Side-chain changes in a nanobody against argininosuccinate lyase

A tryptophan set in a run of aspartates and glutamates was the most distinctive residue of this site on argininosuccinate lyase from Pseudomonadota. The binder was a nanobody of 122 residues. All structures and binding effects described here were computed, and none was measured.

The target sequence: MKTVLRIAALMALTAWSGTAAANTFSLTIVNKTRSVVEAFYTSPVGEDDWEEDMLGDEVIAPGKQKTIRFKDDRNVCKYDMRFEFGGGDLEPLEDTQNLCDLGTYTITE

The starting nanobody: DVQLVESGGGLVQPGGSLRLSCAASGFTSRIRVMGWFRQAPGKEREFIGAIRLRLGITFYAVSVKGRFTISRDNSKNTLYLQMNSLRPEDTAVYYCAADALSSKDSGYILYWGQGTLVTVSS

Predicted complex (target, then binder):
């Protein structure tokens, strides 16, 4: 089984000079894998439980992307993330990032 | 967490049909698979069938394939089991189950409803 390697977004260099509001920001997930991204869970760092699937009933097909809007009144930027895949050998991918200014998160194999 | 409530059980004659429902509530977006099991008196719980919610792929036990159909309402968190050509050996308590992501440490947990009784008798 291939090890899934995750890459922090290469677009971090284009972030706004000002910090986005902590309670509202967007994140684009780019799926450059051969598998479907079936679920995307997040949770603020320090919380024990995963929150709702940010994709709802949708998926991100291989080679496609989806922009997700975060509205979080907790003024939180640092999140644990979990991506789950279907139709292939990819194990779930977990990572921790500051999402407020990230902009894009690209998943590669 | 996730709560499941089955309904639609009852008494039906052999050859008849019955439709069971399972309403899911709570953190339902964490659910990846929903399914049906049954348990007849004195027997082990038996898998009937399941659906992967996001891909819509269904699986059935050989004992019910062709007679039972799993479906769901896309706009509601409700799973259905359509049972046709019922036989006395289908008599059992029918359980809804959901495989859902729980805490960061626990991973996936299988949640169960309370069950609904189906009796197939003349």
């Amino acid at each position: 089984m291939k090890t899934v390697l995750r890459i922090a977004a290469l677009m971090a260099l284009t972030a706004w000079s000002g910090t986005a509001a902590a309670n509202t920001f967007s994140l684009t997930i780019v799926n450059k894998t051969r598998s479907v991204v079936e679920a995307f869970y997040t949770s603020p760092v320090g919380e024990d439980d995963w929150e709702e699937d940010m994709l709802g009933d949708e998926v991100i097909a291989p080679g496609k992307q989806k922009t997700i809007r975060f509205k979080d009144d907790r003024n939180v930027c640092k999140y644990d993330m979990r991506f789950e895949f279907g139709g292939g050998d990819l194990e779930p991918l977990e990572d921790t990032q500051n999402l407020c200014d990230l902009g894009t998160y690209t998943i590669t194999e | 967490d996730v709560q499941l409530v089955e309904s639609g059980g009852g008494l039906v004659q052999p050859g008849g049909s019955l439709r069971l429902s399972c309403a899911a509530s709570g953190f339902t977006s964490r659910i990846r698979v929903m399914g049906w099991f049954r348990q007849a008196p004195g027997k082990e719980r038996e898998f009937i069938g399941a659906i992967r919610l996001r891909l819509g792929i269904t699986f059935y036990a050989v004992s019910v394939k062709g007679r039972f159909t799993i479906s769901r309402d896309n706009s509601k968190n409700t799973l259905y089991l359509q049972m046709n050509s019922l036989r006395p050996e289908d008599t059992a308590v029918y359980y809804c189950a959901a495989d859902a992501l729980s805490s960061k440490d626990s991973g996936y947990i299988l949640y169960w409803g309370q069950g609904t009784l189906v009796t197939v008798s003349s």

Numbering runs sequentially along each chain and follows no antibody scheme. Each change was made on the working design, meaning the best one up to that point.

The first design carried R30->N in CDR1, and its predicted binding was about unchanged from the start. The starting nanobody could not be placed reliably on the target, whereas here N30 lay against target Y41 and hydrogen-bonded to the backbone of target E51. Those contacts brought no clear advantage, so the start remained the working design.

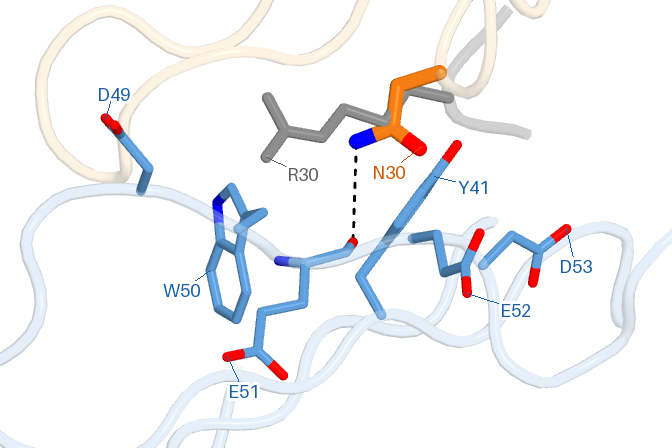
R30->N near target Y41 and D49 through D53, with the old side chain gray, the new one orange and the target's residues blue. Throughout, dashed lines are the polar contacts of just the one model drawn; the text follows the consensus of the predictions, so the two can differ.

With L101->F in CDR3, binding was expected to decrease. The change replaced a branched aliphatic side chain with a larger, flat ring, but neither version had a trustworthy pose from which to read the cause. Leucine stayed.

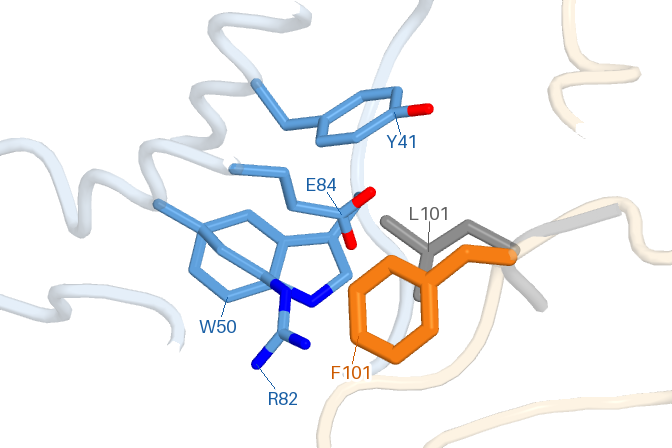
L101->F with target Y41, W50, R82 and E84.

L101->Y was also a predicted step back from the working design. Adding a hydroxyl to the ring left the placement just as uncertain. The pair of results suggested that an aromatic side chain did not suit this position.

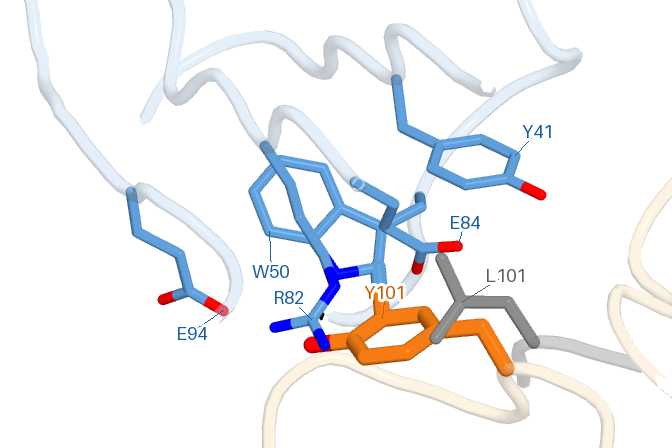
L101->Y with target Y41, W50, R82, E84 and E94.

The S29->V design, altered in CDR1, was modelled to bind about as strongly as the working design. Exchanging a small hydroxyl side chain for a small hydrophobic one still gave no dependable pose to interpret, and serine was retained.

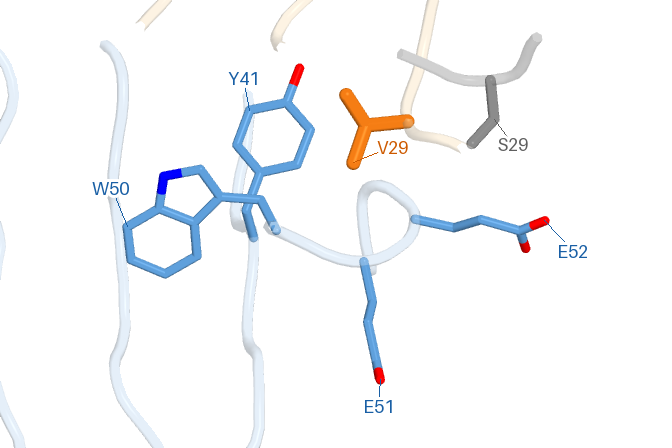
S29->V near target Y41, W50, E51 and E52, with the old binder laid onto the new pose.

For S102->K in CDR3, the prediction was improved binding. The complex was now well defined, with K102 forming a salt bridge to target D49 and a main-chain hydrogen bond to the backbone of target W50. A positive charge complements this acidic loop, and it probably helped hold CDR3 where the backbones could pair. This became the working design.

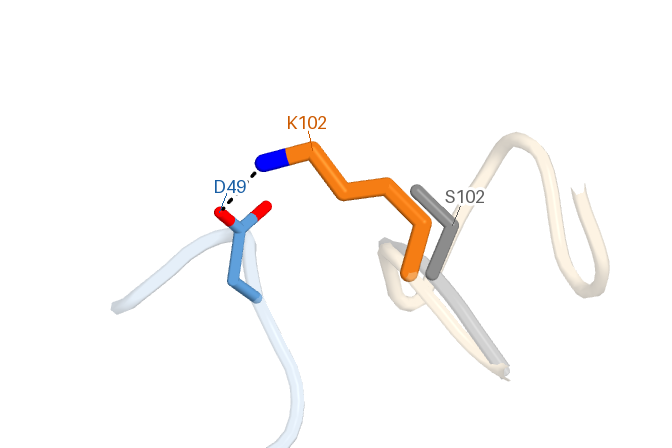
S102->K beside target D49.

Once D99->L was introduced in CDR3, binding was expected to stay level. Neither aspartate nor leucine touched the target consistently, which may be why removing the charge mattered so little. Elsewhere, the binder's framework K76 stopped resting against target D57. The change was not kept.

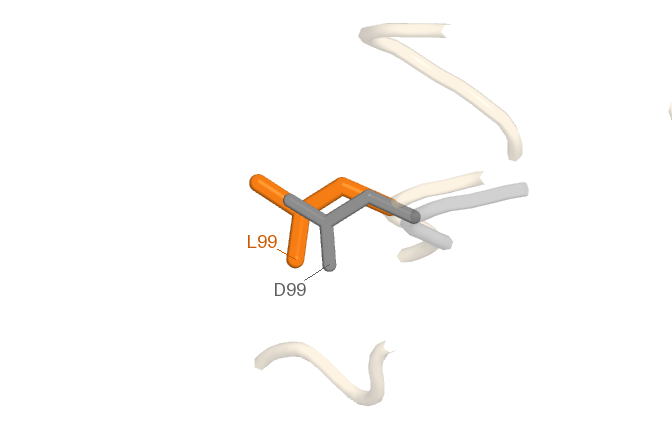
D99->L, with no target residue close enough to be drawn.

Y108->D in CDR3 came out as a large predicted regression. The tyrosine had leaned on target E84 and hydrogen-bonded to it, and with aspartate the nanobody had no reliable placement. The likely reason was that a ring bearing a hydrogen-bond donor had given way to a short acid facing another acid.

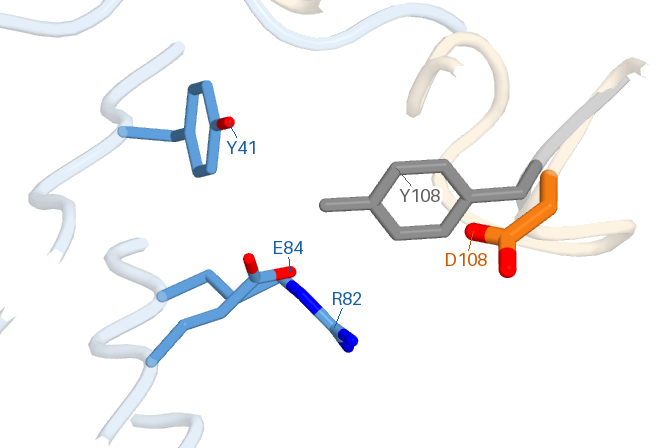
Y108->D with target Y41, R82 and E84.

The S103->D design, another CDR3 variant, was computed to bind far less strongly than the working design. Serine had sat against target D49, while the aspartate version yielded no convincing complex. Repulsion from the acidic loop plausibly added to the cost of a larger side chain.

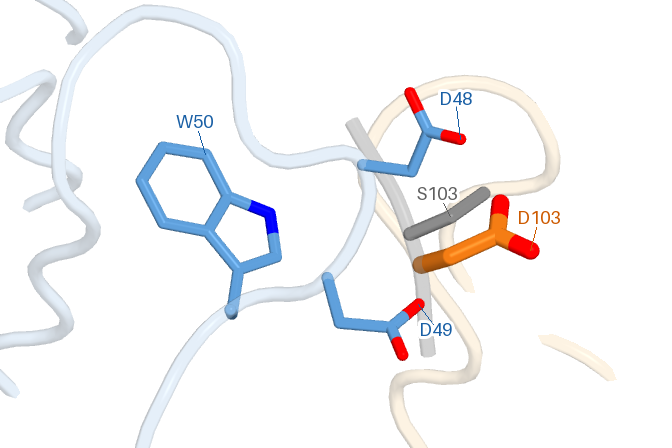
S103->D beside target D48, D49 and W50.

For S29->Y, predicted binding was greatly weakened. In the working design, S29 nestled against target E52, hydrogen-bonded to it through both side chain and backbone, and also bonded to the backbone of target D53. With tyrosine the pose became uncertain. Valine had been neutral, although in a design with no defined pose, so bulk may have mattered as much as the loss of serine's bonds.

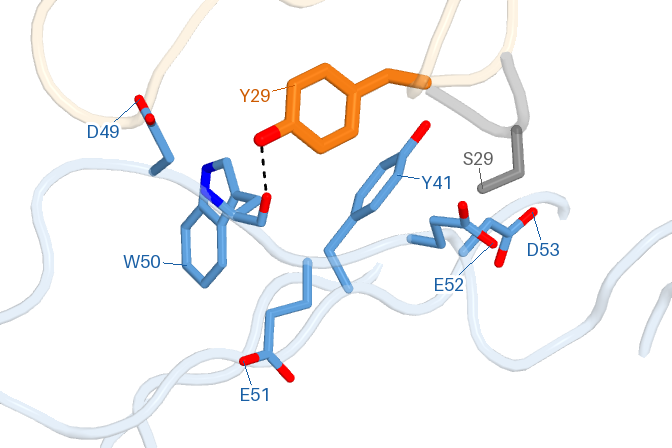
S29->Y near target Y41 and D49 through D53.

With S103->N, binding was expected to fall. Serine's contact with target D49 again gave way to an unresolved complex. Asparagine is close to aspartate in size but neutral, and its smaller penalty suggested that both shape and charge counted here.

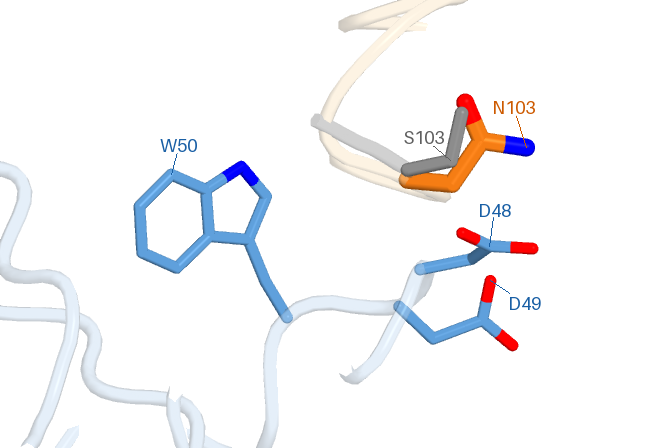
S103->N beside target D48, D49 and W50.

R30->W was a setback in the prediction. Arginine had lain against target Y41 and E51 and hydrogen-bonded to the backbone of target W50, but the tryptophan variant could not be placed with confidence. A rigid indole was perhaps unable to fit beside Y41 while also reaching the loop's main chain.

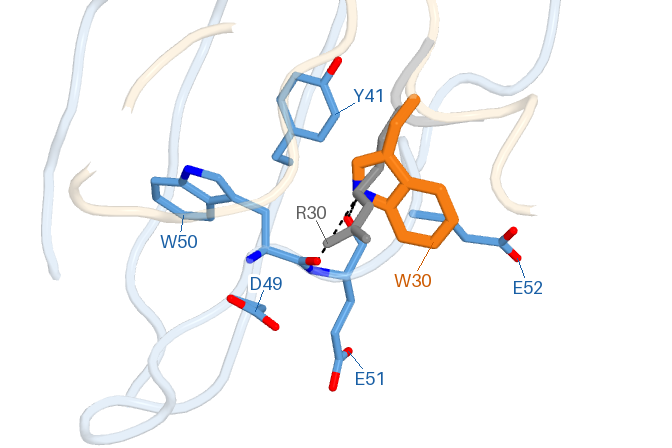
R30->W near target Y41 and D49 through E52.

The K102->P design was modelled to bind much more weakly than the working design. Lysine had supplied the salt bridge to target D49 and the backbone pairing with target W50, and no dependable pose survived its replacement. Proline has neither a charge nor a backbone NH, and it restricts the loop's conformation. Any of these could have contributed.

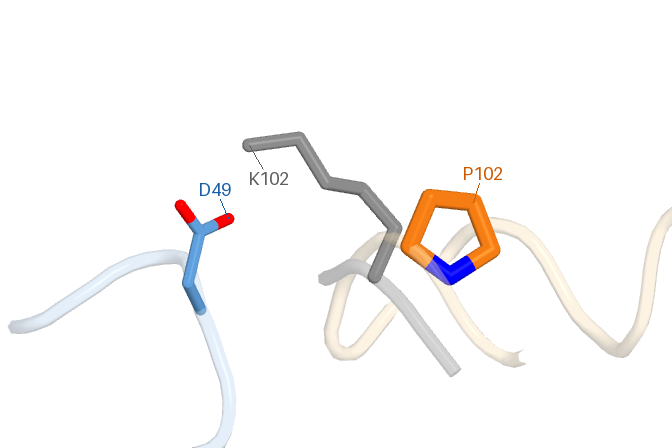
K102->P beside target D49.

R30->N was then made with K102 present, and this time predicted binding improved. Asparagine kept the contact with target Y41, gave up arginine's packing against E51, and hydrogen-bonded to the target backbone at E51 and D53 instead of W50. Elsewhere, binder L55 gained a contact with target G86, binder R54 lost its bond to the backbone of target E38, and binder S103 eased away from target D49.

A short amide seemed well matched to this stretch of main chain. Since the same change had been neutral at the start, its benefit apparently depended on K102 securing the neighbouring part of the target loop. The working design now carried S102->K + R30->N.

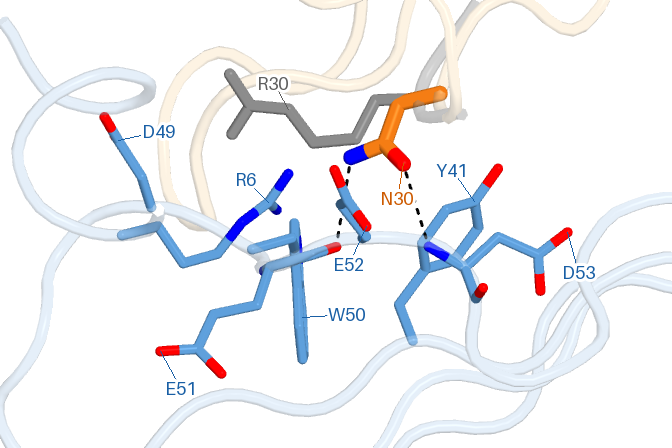
R30->N with target R6, Y41 and D49 through D53.

Once S103->I was added, binding was expected to drop sharply. By now serine only grazed target D48, D49 and W50, yet isoleucine left the complex without a credible pose. Such light contacts did not explain so large a loss. A beta-branched residue may have disturbed the shape of CDR3.

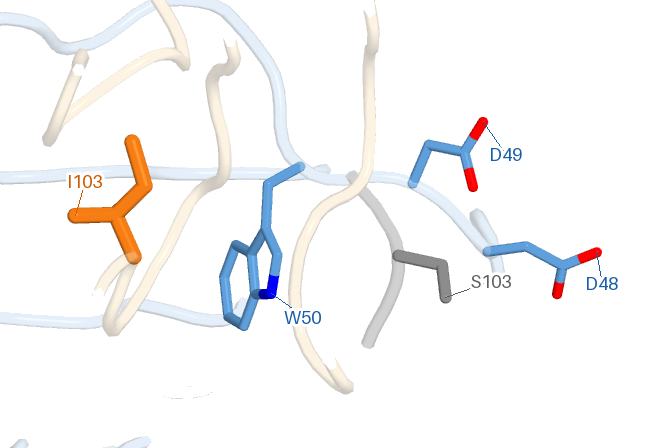
S103->I near target D48, D49 and W50, with the variant laid onto the earlier design's pose.

L101->I was a predicted regression from the working design. Isoleucine touched target Y41, W50 and R82, just as leucine had. Binder K102 and K104 gained packing against target D49, while binder Y108 lost its packing against target E84. Moving the branch point may have shifted CDR3 and, taken with the aromatic variants, this pointed to a preference for leucine's particular shape.

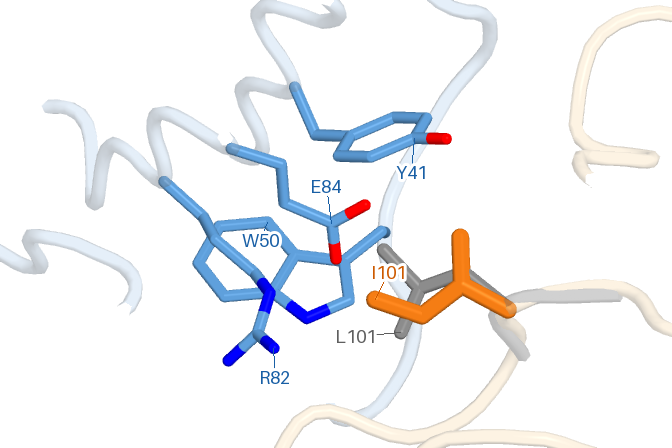
L101->I with target Y41, W50, R82 and E84.

The N30->I design was computed to bind far less strongly. Where asparagine had rested on target Y41 and bonded to the backbone of E51 and D53, isoleucine merely brushed target Y41, E51 and E52. Binder S103 regained its contact with target D49, but that did not compensate. The side chains are similar in size, so the missing amide hydrogen bonds were the likeliest cause.

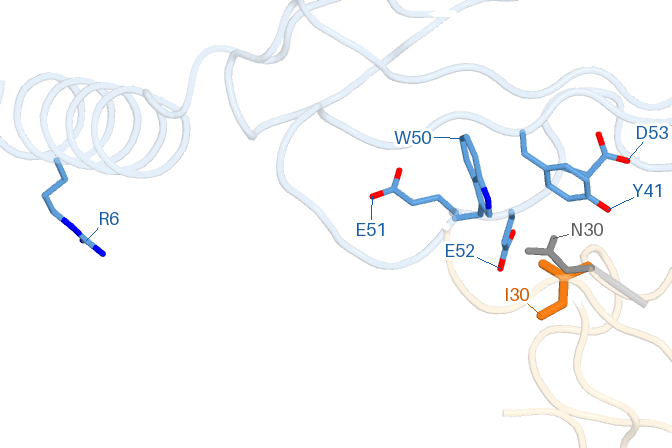
N30->I with target R6, Y41 and W50 through D53.

For R54->K in CDR2, the prediction was stronger binding. Arginine had packed against target E38 and D57, formed a salt bridge with D53 and hydrogen-bonded to the backbone of G56. Lysine preserved all of this, added bonds to the target backbone at E38 and E58, and reached target V59. Binder K102 also settled against target D49.

The charge was the same, so the gain probably came from fit: a compact ammonium group can sit among converging carbonyls where a broad, flat guanidinium may not. The change joined the working design.

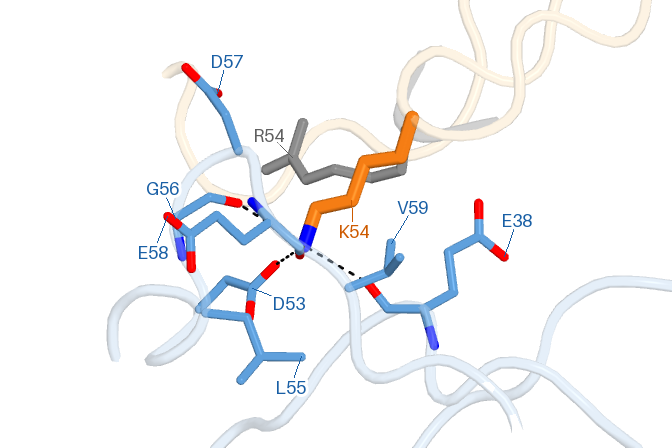
R54->K among target E38, D53 and L55 through V59.

With S103->Y, binding was expected to decrease. Tyrosine pressed against target D49, which serine had scarcely touched, and binder K104 gained packing on that residue while binder K102 lost it. The ring may have competed with K102 for room. As with every larger replacement tried here, serine was preferred.

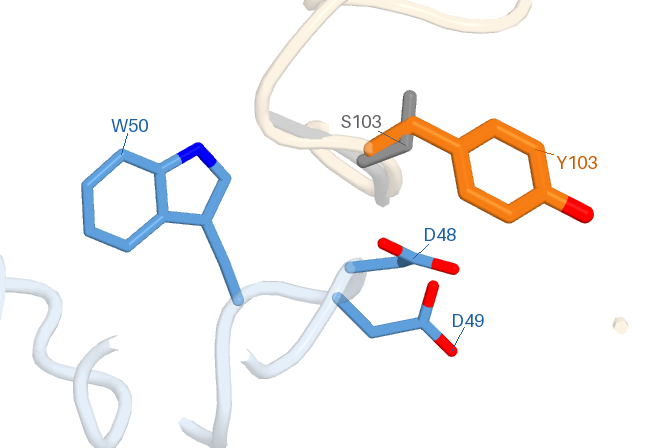
S103->Y beside target D48, D49 and W50.

K104->N in CDR3 was a large step back in predicted binding. Lysine had formed a salt bridge with target D80, hydrogen-bonded to target S43 and the backbone of P44 and E47, and paired its own main chain with that of D48. It had also packed among target E47, D48, W50 and D80. Asparagine managed only to lie against target W50 and hydrogen-bond to W50 and E94. It presumably lacked both the reach and the charge for that oxygen-lined pocket, and lysine stayed.

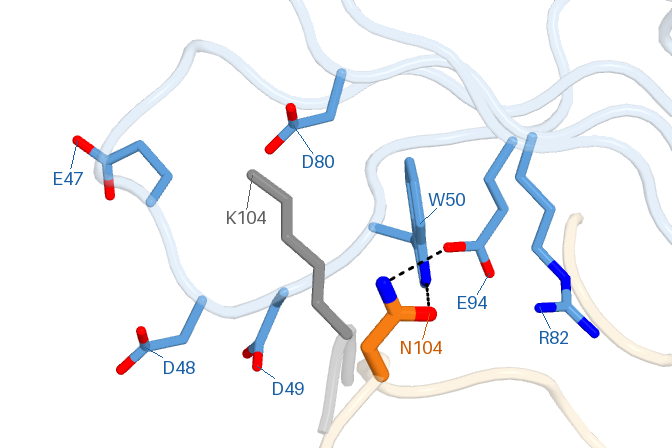
K104->N with target E47 through W50, D80, R82 and E94.

The best design overall was therefore R30->N + R54->K + S102->K. It was predicted to bind far better than the start, and its interface was modelled with confidence.

Its sequence: DVQLVESGGGLVQPGGSLRLSCAASGFTSNIRVMGWFRQAPGKEREFIGAIRLKLGITFYAVSVKGRFTISRDNSKNTLYLQMNSLRPEDTAVYYCAADALKSKDSGYILYWGQGTLVTVSS

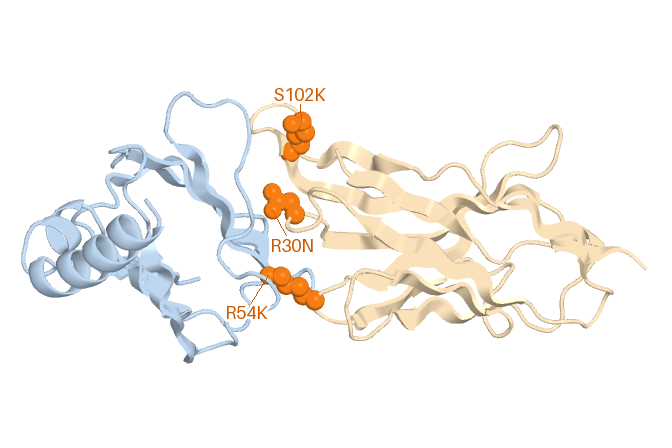
The whole final complex, with the target pale blue, the binder pale orange and the side chains that differ from the start shown as orange spheres.

The predictions favored a binder that met this acidic surface with well-placed lysines and hydrogen bonds to its exposed backbone. In CDR3, that meant K104 reaching target D80 and the loop around E47, and K102 pairing with target D49 and W50. On either side, they favored a leucine at 101 against target Y41, W50 and R82, and a tyrosine at 108 against target E84. In CDR2, lysine was preferred to arginine at 54, beside target D53 and the surrounding backbone. CDR1 did best with small polar residues: asparagine at 30, against target Y41 and the main chain of E51 and D53, and serine retained at 29.

The final model also had binder F27 against target E52, binder R52 and L55 at target E38, and framework K76 in a salt bridge with target D57, though none of these was varied. The changes to avoid, by these predictions, were acids at binder positions 103 or 108, aromatic rings at 29, 30 or 101, isoleucine at 30 or 101, proline at 102, a side chain larger than serine at 103, and a short neutral one in place of lysine at 104.